# Case Study: A Helical Minibinder on a DUF488 Domain-Containing Protein

The target is a DUF488 domain-containing protein from Alphaproteobacteria, and the binder is a 94-residue helical minibinder.

Target sequence: MSAPDLFTIGYQGTTSAHLLAALREAGVAHVLDIRAVPQSRKPGFSKTLLGGSLAEIGIGYTHLRGLGTPKPGRDAARSGKAALMHEIFTAHMRTPEAQFDLQQARALTAAAPCCLLCFERDHTQCHREIVAGLLGGTVRHLVAEAA

Starting design of the binder: QEEEEISEEIKKLVYQLQQLQDKIQDAVEKGASPSEMEKLVEAAIKIAEKIIEKAEEERKKSGGKNRRYNNLYRYAKFLKSFYKRFLKRVKRQQ

Modelled complex:
């Protein structure tokens, strides 16, 4: 079975060590952090710490803030309103910030095995599935071992 | 302690590049002038070039055995190429 064009992963319910292990096992070379707010009270998942841990195992890290869901979309997702979140995120993708980051993501995914990162363990509950669709190609959704 | 770690020099350069990426992202969002955009993008290209140089030095020292430097080299090369193309677009919009 051939490798996918793109991976995705969520860090909900896992540890930094388990997430890093999943990325290494899958052969991920670069993480694309698509969180609008890259801060987390969960140990190891704030932008600076995560980027450092990835660098130590030779995995690149790029925060693509423009591919994050704006606050109204995040509110809709937390309320279980997936269709509304989808509409809001789709409109957001027309902005210059989002288009710039989408272009960067396309260049990186064309050149190396990349993985989209966001919070939700279930990819169907996260905008990462929408971003993966915009990038195109085959996708494998990774699930890190539970904490 | 005995694990092979990325050099502190390269870690600092990676952090500096991340800071510049954030500034470029802010500048795009604000619609910064072409002159302001050029300065930020040129700075990011220079940092990427330093990472490429240092990663090549470390690859030679390890005989290519340290996969971490190979990945960092590829990462920095891709970012340099991306920002060079972006810089050309910024200059043409004048």

All structures and effects described here were computed, the effects from modelled interfaces; none was measured by experiment.

## Around target residues F100, Q104 and R65

The first variant carries a single mutation, Y83→L, on the binder's helix 3. The calculation ranks it level with the starting design, which stays the working design. Y83 only grazes the target's F100 and Q104, and L83 has no lasting contact with the target. Little was there to lose, which probably explains the flat result.

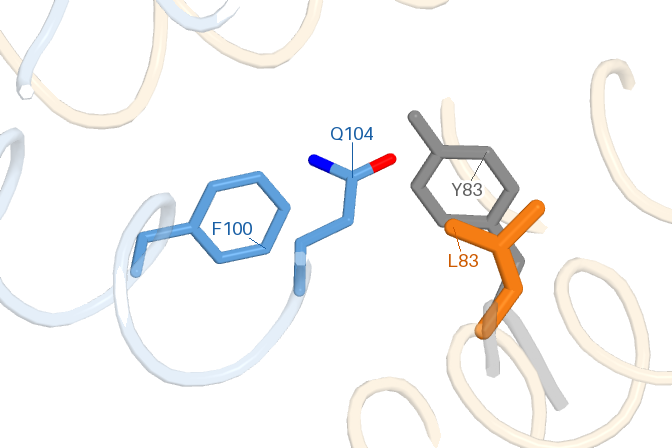
Close-up of Y83→L, with the old side chain in gray, the new one in orange and target residues F100 and Q104 in blue. Each close-up shows one of several predicted models, with close polar atoms joined by dashes; some don't hold up in repeat predictions, and the text doesn't count them.

The next variant combines E29→Y on helix 1 with Y83→S on helix 3. It, too, comes out even in the prediction, and the working design is unchanged. E29 forms a salt bridge with the target's R65 but sits close to E97, a like charge. Y29 gives up both charge effects, lies against R65 and E97, and hydrogen-bonds to D101 and to the backbone of G66. S83 makes no steady contact. The binder also shifts, and I24 loses its contact with F100, so the new tyrosine contacts may simply offset losses elsewhere.

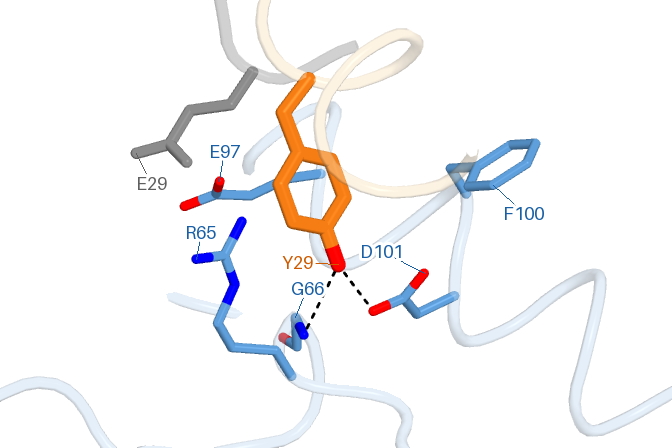
Close-up of E29→Y with target residues R65, G66, E97, F100 and D101.

Three helix 3 mutations come together in Y75→F/F82→Q/F86→W. This variant is strongly disfavored by the calculation and is set aside. In the working design, Y75 rests on the target's H30 and hydrogen-bonds to the backbone of Y61, F82 lies against F100, Q103 and Q104, and F86 also touches F100. With the mutations, the model finds no dependable placement for the binder, so no new contacts can be read. Putting a polar glutamine where F82 met F100 is one plausible cause, but the three changes cannot be separated here.

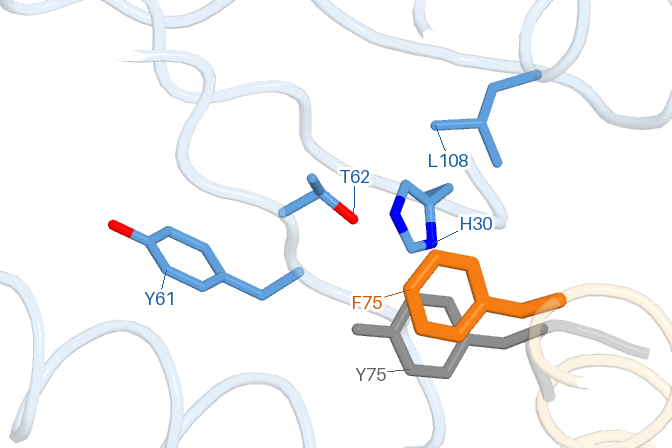
Close-up of Y75→F with target residues H30, Y61, T62 and L108.

## The A55 to I59 stretch and the F100 to L108 face

V14→Q/I24→V/L72→Q changes two positions on helix 1 and one on helix 3. The variant comes out ahead in the prediction, and all three mutations are carried forward. V14 and L72 had no steady contact with the target; Q14 now lies near A55, and Q72 near A55, G58 and I59. V24 keeps the contact with F100 that I24 had. Elsewhere, the binder's Q18 gains contact with K47 and Y75 with T62, while R89 loses its hydrogen bond to Q103. Polar side chains may suit the edge of the interface better than greasy ones, though the gain belongs to the set.

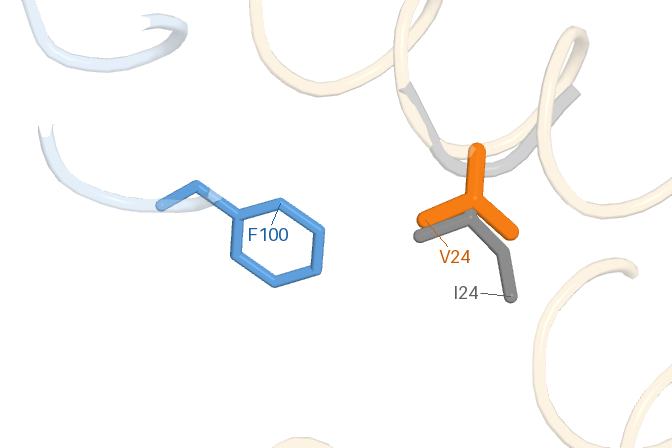
Close-up of I24→V with target residue F100.

On this new working design, E29→D/F78→Y/F86→R is tried. It ranks far worse, and none of it is kept. Before the change, E29 pairs with R65, F78 packs against the target's Q104, A107 and L108, and F86 touches F100. Afterward the predicted placement is too uncertain to interpret. R86 would bring a charge to an aromatic contact, a likely burden, but the blame cannot be assigned among the three.

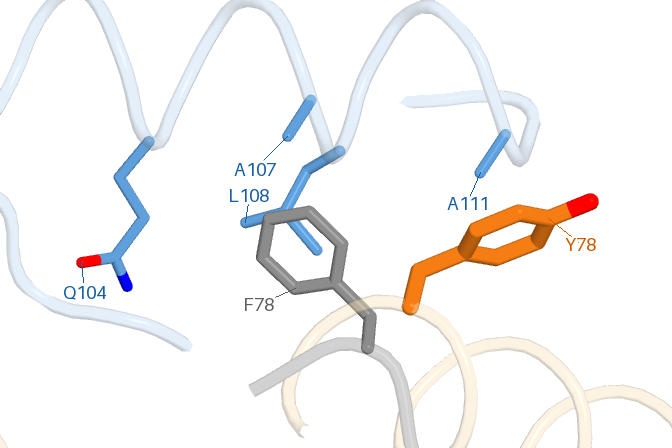
Close-up of F78→Y with target residues Q104, A107, L108 and A111.

F82→I then stands alone. The calculation disfavors it heavily, and the working design keeps its phenylalanine. F82 covers F100, Q103 and Q104; with I82, the complex loses its reliable modelled placement. Because isoleucine is also hydrophobic, greasiness alone seems insufficient here. The flat aromatic ring of phenylalanine is probably part of what this spot requires.

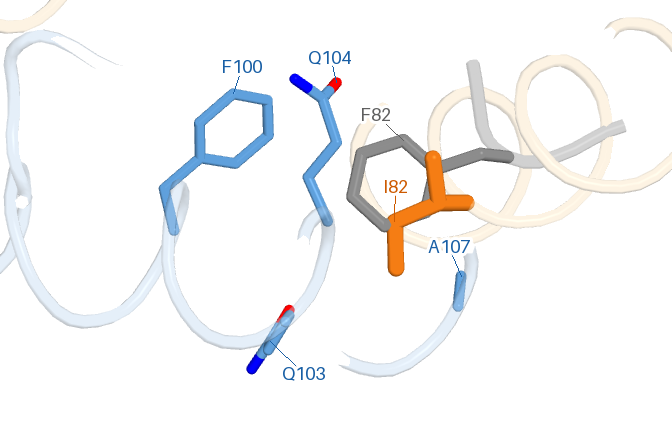
Close-up of F82→I with target residues F100, Q103, Q104 and A107.

## From K47 across H30 to G58

K11→R/Q18→L/Y75→F spans both helices. Its predicted rank is essentially that of the working design, which remains in place. K11 forms a salt bridge with the target's E56, while R11 makes no steady contact. L18 keeps Q18's contact with K47 and adds Y61. F75 loses the hydrogen bond to T62 but still rests on H30 and L108. As a set, these gains and losses appear to balance.

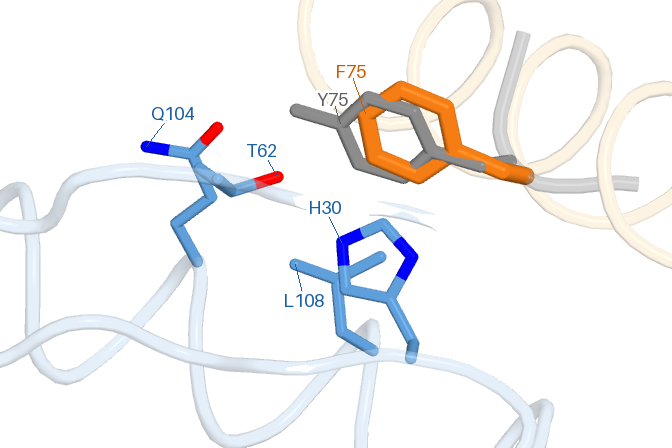
Close-up of Y75→F with target residues H30, T62, Q104 and L108.

Q72→R/F82→H follows, with both mutations on helix 3. The variant falls far behind in the prediction and is not adopted. Q72 only brushes A55, G58 and I59, whereas F82 lies firmly against F100, Q103 and Q104. No trustworthy placement emerges for the mutated binder. Histidine is aromatic but smaller and more polar than phenylalanine, which may make it a poor partner for F100; the arginine's share is unknown.

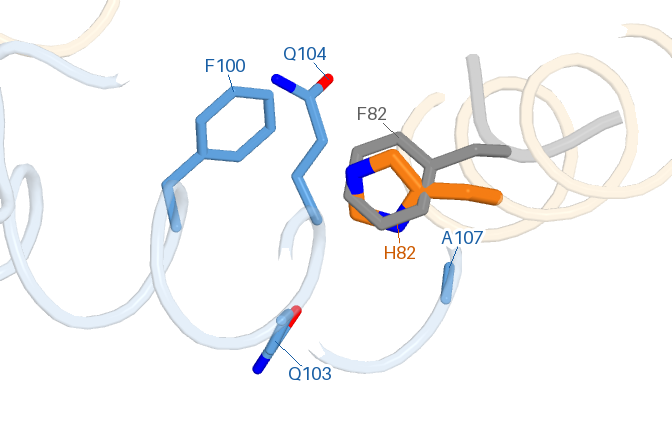
Close-up of F82→H with target residues F100, Q103, Q104 and A107.

K11→S/N71→F/R89→Q ranks worse than the working design, and its mutations are dropped. S11 cannot keep the salt bridge to E56. N71 touches the target's A29 and hydrogen-bonds to the backbone of G58; F71 instead packs against H30 and G60. Q89, like R89, makes only slight contact with Q103. The loss of charged and polar partners may outweigh the added aromatic surface.

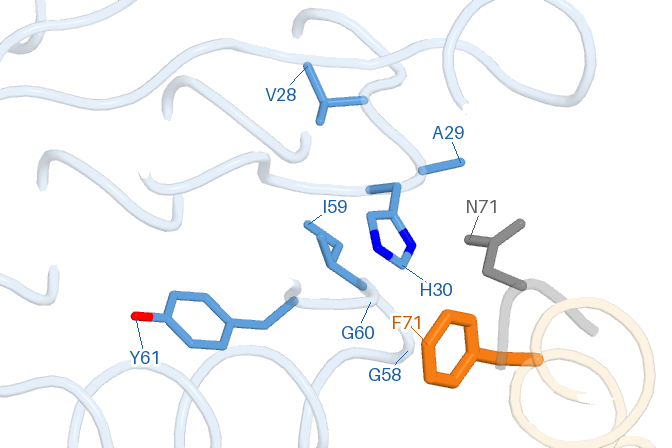
Close-up of N71→F with target residues V28, A29, H30, G58, I59, G60 and Y61.

On helix 1, Q18→K/Q21→Y/D26→E is strongly disfavored, and the working design stands. Q18 contacts K47, Q21 lies lightly against T62 and Q104, and D26 forms a salt bridge with R65. None of the replacements can be placed with confidence. K18 would bring a positive charge toward the target's own lysine, K47, a possible source of repulsion, but its companions may matter as much.

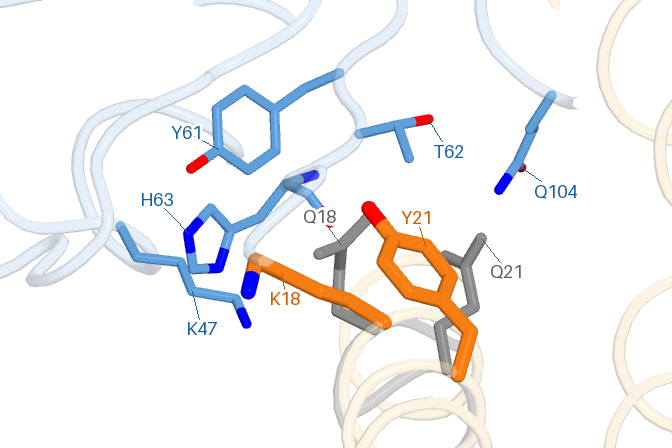
Close-up of Q18→K and Q21→Y, laid onto the earlier design's pose, with target residues K47, Y61, T62, H63 and Q104.

## The charged corner at R65 and E97

E29→D/R89→H changes one residue on each helix. It ranks far worse, so E29 and R89 stay. D29 has the same kinds of contact as E29: a salt bridge with R65 and a close, like-charged E97. H89 loses R89's slight contact with Q103. Elsewhere, V28 no longer touches P96 or E97, and F78 loses Q104. These modest changes do not fully explain so large a drop.

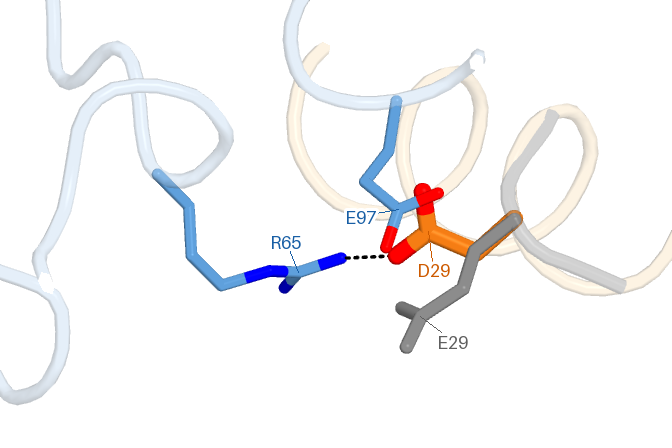
Close-up of E29→D with target residues R65 and E97.

D26→Y/E29→D is also placed far behind by the calculation, and the working design is kept. D26's salt bridge with R65 gives way to a faint contact from Y26. D29 loses its own salt bridge to R65 yet remains near the like-charged E97. The binder's Q25 gains a hydrogen bond to the backbone of H63, but that does not rescue the variant. Losing negative charge opposite R65 is a reasonable explanation for the pair.

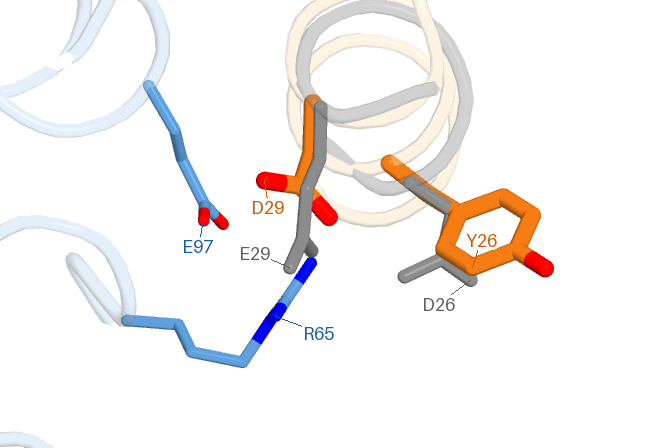
Close-up of D26→Y and E29→D with target residues R65 and E97.

## The start of helix 1 and the K47 pocket

E3→L lies near the beginning of helix 1. It is favored by the calculation, and L3 joins the working design. Neither E3 nor L3 has a steady contact with the target. The one notable change is distant: Q72 gains a hydrogen bond to the backbone of I59. The contacts do not show how residue 3 would bring this about.

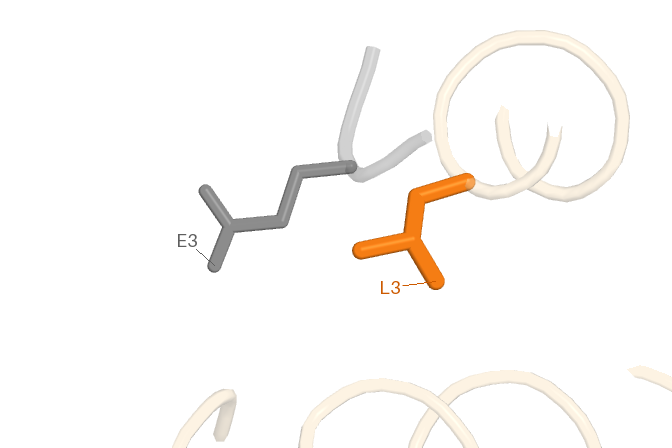
Close-up of E3→L, with no target residue near enough to be drawn.

Q18→S makes no real difference to the predicted rank, and Q18 is retained. Glutamine lies against K47 and H63 and hydrogen-bonds to the backbone of H63. The shorter serine hydrogen-bonds to K47 instead. One polar contact seems to stand in for another.

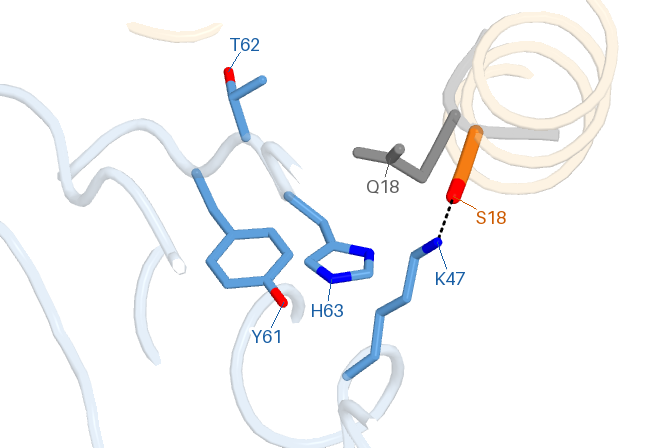
Close-up of Q18→S with target residues K47, Y61, T62 and H63.

## Between E97, L108 and H92

E29→A/Y75→T pairs a helix 1 mutation with one on helix 3. The variant is far ahead in the prediction, and both mutations enter the working design. A29 gives up the salt bridge with R65 but also removes the like charge beside E97, which it still touches. T75 keeps contact with L108 while losing H30, T62 and Q104. Q21 gains a hydrogen bond to Q104. Relief of repulsion at E97 may contribute, but the two mutations are never tested apart.

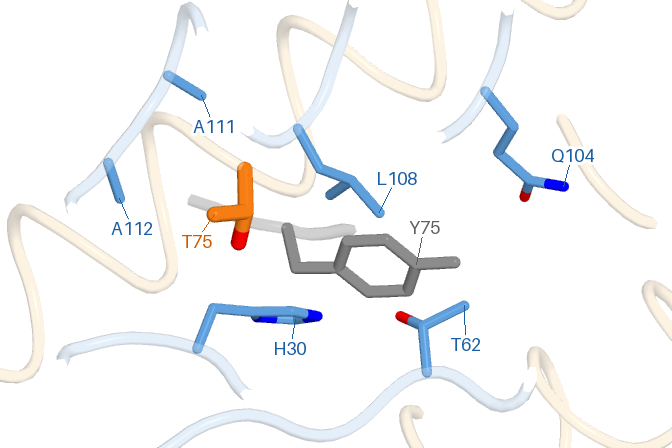
Close-up of Y75→T with target residues H30, T62, Q104, L108, A111 and A112.

V24→L/F78→Y ranks worse, leaving V24 and F78 in place. The binder adopts a different pose. L24 touches P96 rather than F100, and Y78 leaves A107, A110 and A111 for P70, P72, I88 and H92, with a hydrogen bond to H92. Tyrosine's added polar group may fit poorly against the alanines, but the leucine may also have moved the binder.

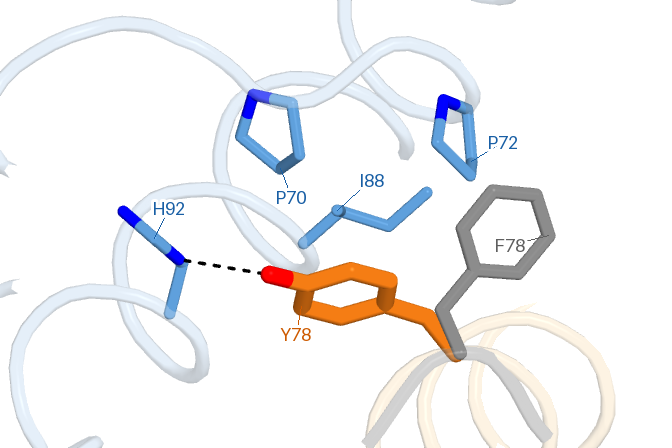
Close-up of F78→Y, with the earlier binder laid onto the variant's pose and target residues P70, P72, I88 and H92.

E8→K/V28→K/L79→M is likewise disfavored, and nothing from it is kept. Residue 8 has no steady contact before or after. V28 covers P96, E97 and F100, but K28 reaches only F100. M79 keeps L108 and loses Q104. A charged lysine is probably a poorer match than valine for this largely greasy patch, though the other mutations may add to the deficit.

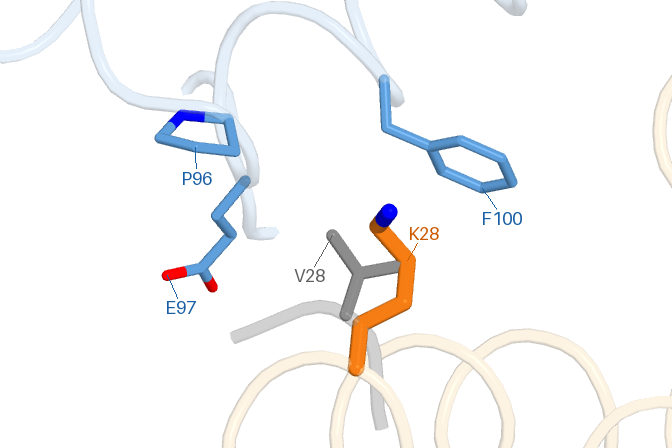
Close-up of V28→K with target residues P96, E97 and F100.

## Helix 1 away from the target

I6→F, made alone, comes out behind in the prediction, so I6 remains. Neither side chain has a steady contact with the target. Other residues rearrange: N71 gains a hydrogen bond to the backbone of G58 but leaves A112, R74 loses one to the backbone of A110, and F78 loses A107. These mixed changes do not settle why the larger side chain is disfavored.

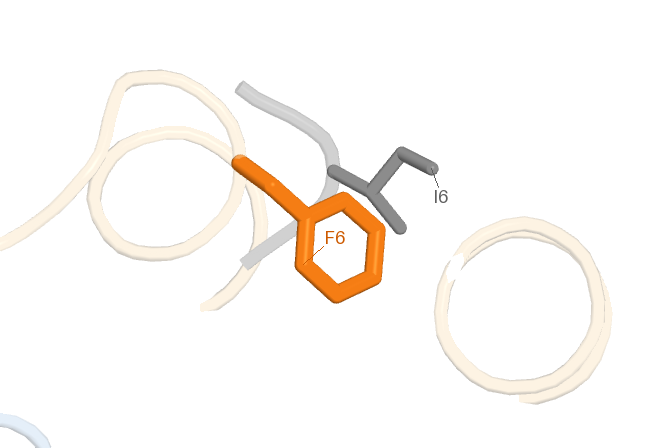
Close-up of I6→F, with no target residue near enough to be drawn.

The best design overall is therefore the one reached with E29→A/Y75→T. It differs from the start by E3→L, V14→Q, I24→V, L72→Q, E29→A and Y75→T, and is predicted to be far better.

Final design of the binder: QELEEISEEIKKLQYQLQQLQDKVQDAVAKGASPSEMEKLVEAAIKIAEKIIEKAEEERKKSGGKNRRYNNQYRTAKFLKSFYKRFLKRVKRQQ

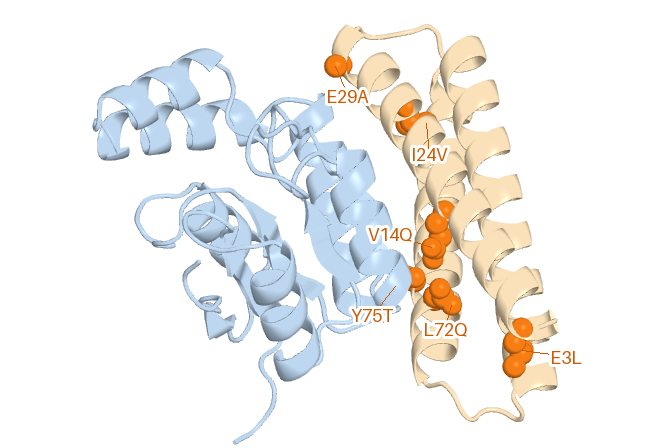
The whole final complex, with the target in pale blue, the binder in pale orange and the side chains that differ from the start as orange spheres.

## What this target wants from a binder

The predictions favor an aromatic anchor at binder position 82, against F100, Q103 and Q104. Phenylalanine is the clearest requirement: isoleucine alone fails badly, and glutamine and histidine appear only in variants that do the same. Phenylalanine is also the safer choice at 78, beside the A107 to A111 helix face, and at 86, beside F100, although replacements there were tested only in combination.

Around F100 and P96, compact hydrophobic residues serve well, with valine at 24 and 28. Next to them, aspartate at 26 should keep its salt bridge with R65; both variants that change it rank far worse, each with other mutations. Position 29 favors a small, neutral alanine beside E97, at least together with threonine at 75. Aspartate at 29 is best avoided, since every variant carrying it falls far behind, though never by itself.

Some positions are forgiving. Residue 83 tolerates leucine, and residue 18 accepts glutamine or serine, but a lysine facing K47 is a risk. Near A55 to I59, polar glutamines at 14 and 72 belong to a favored set, and asparagine at 71 is a sensible choice to keep. Finally, positions without target contacts still count: leucine at 3 helps in the prediction and phenylalanine at 6 hurts, for reasons the contacts leave open.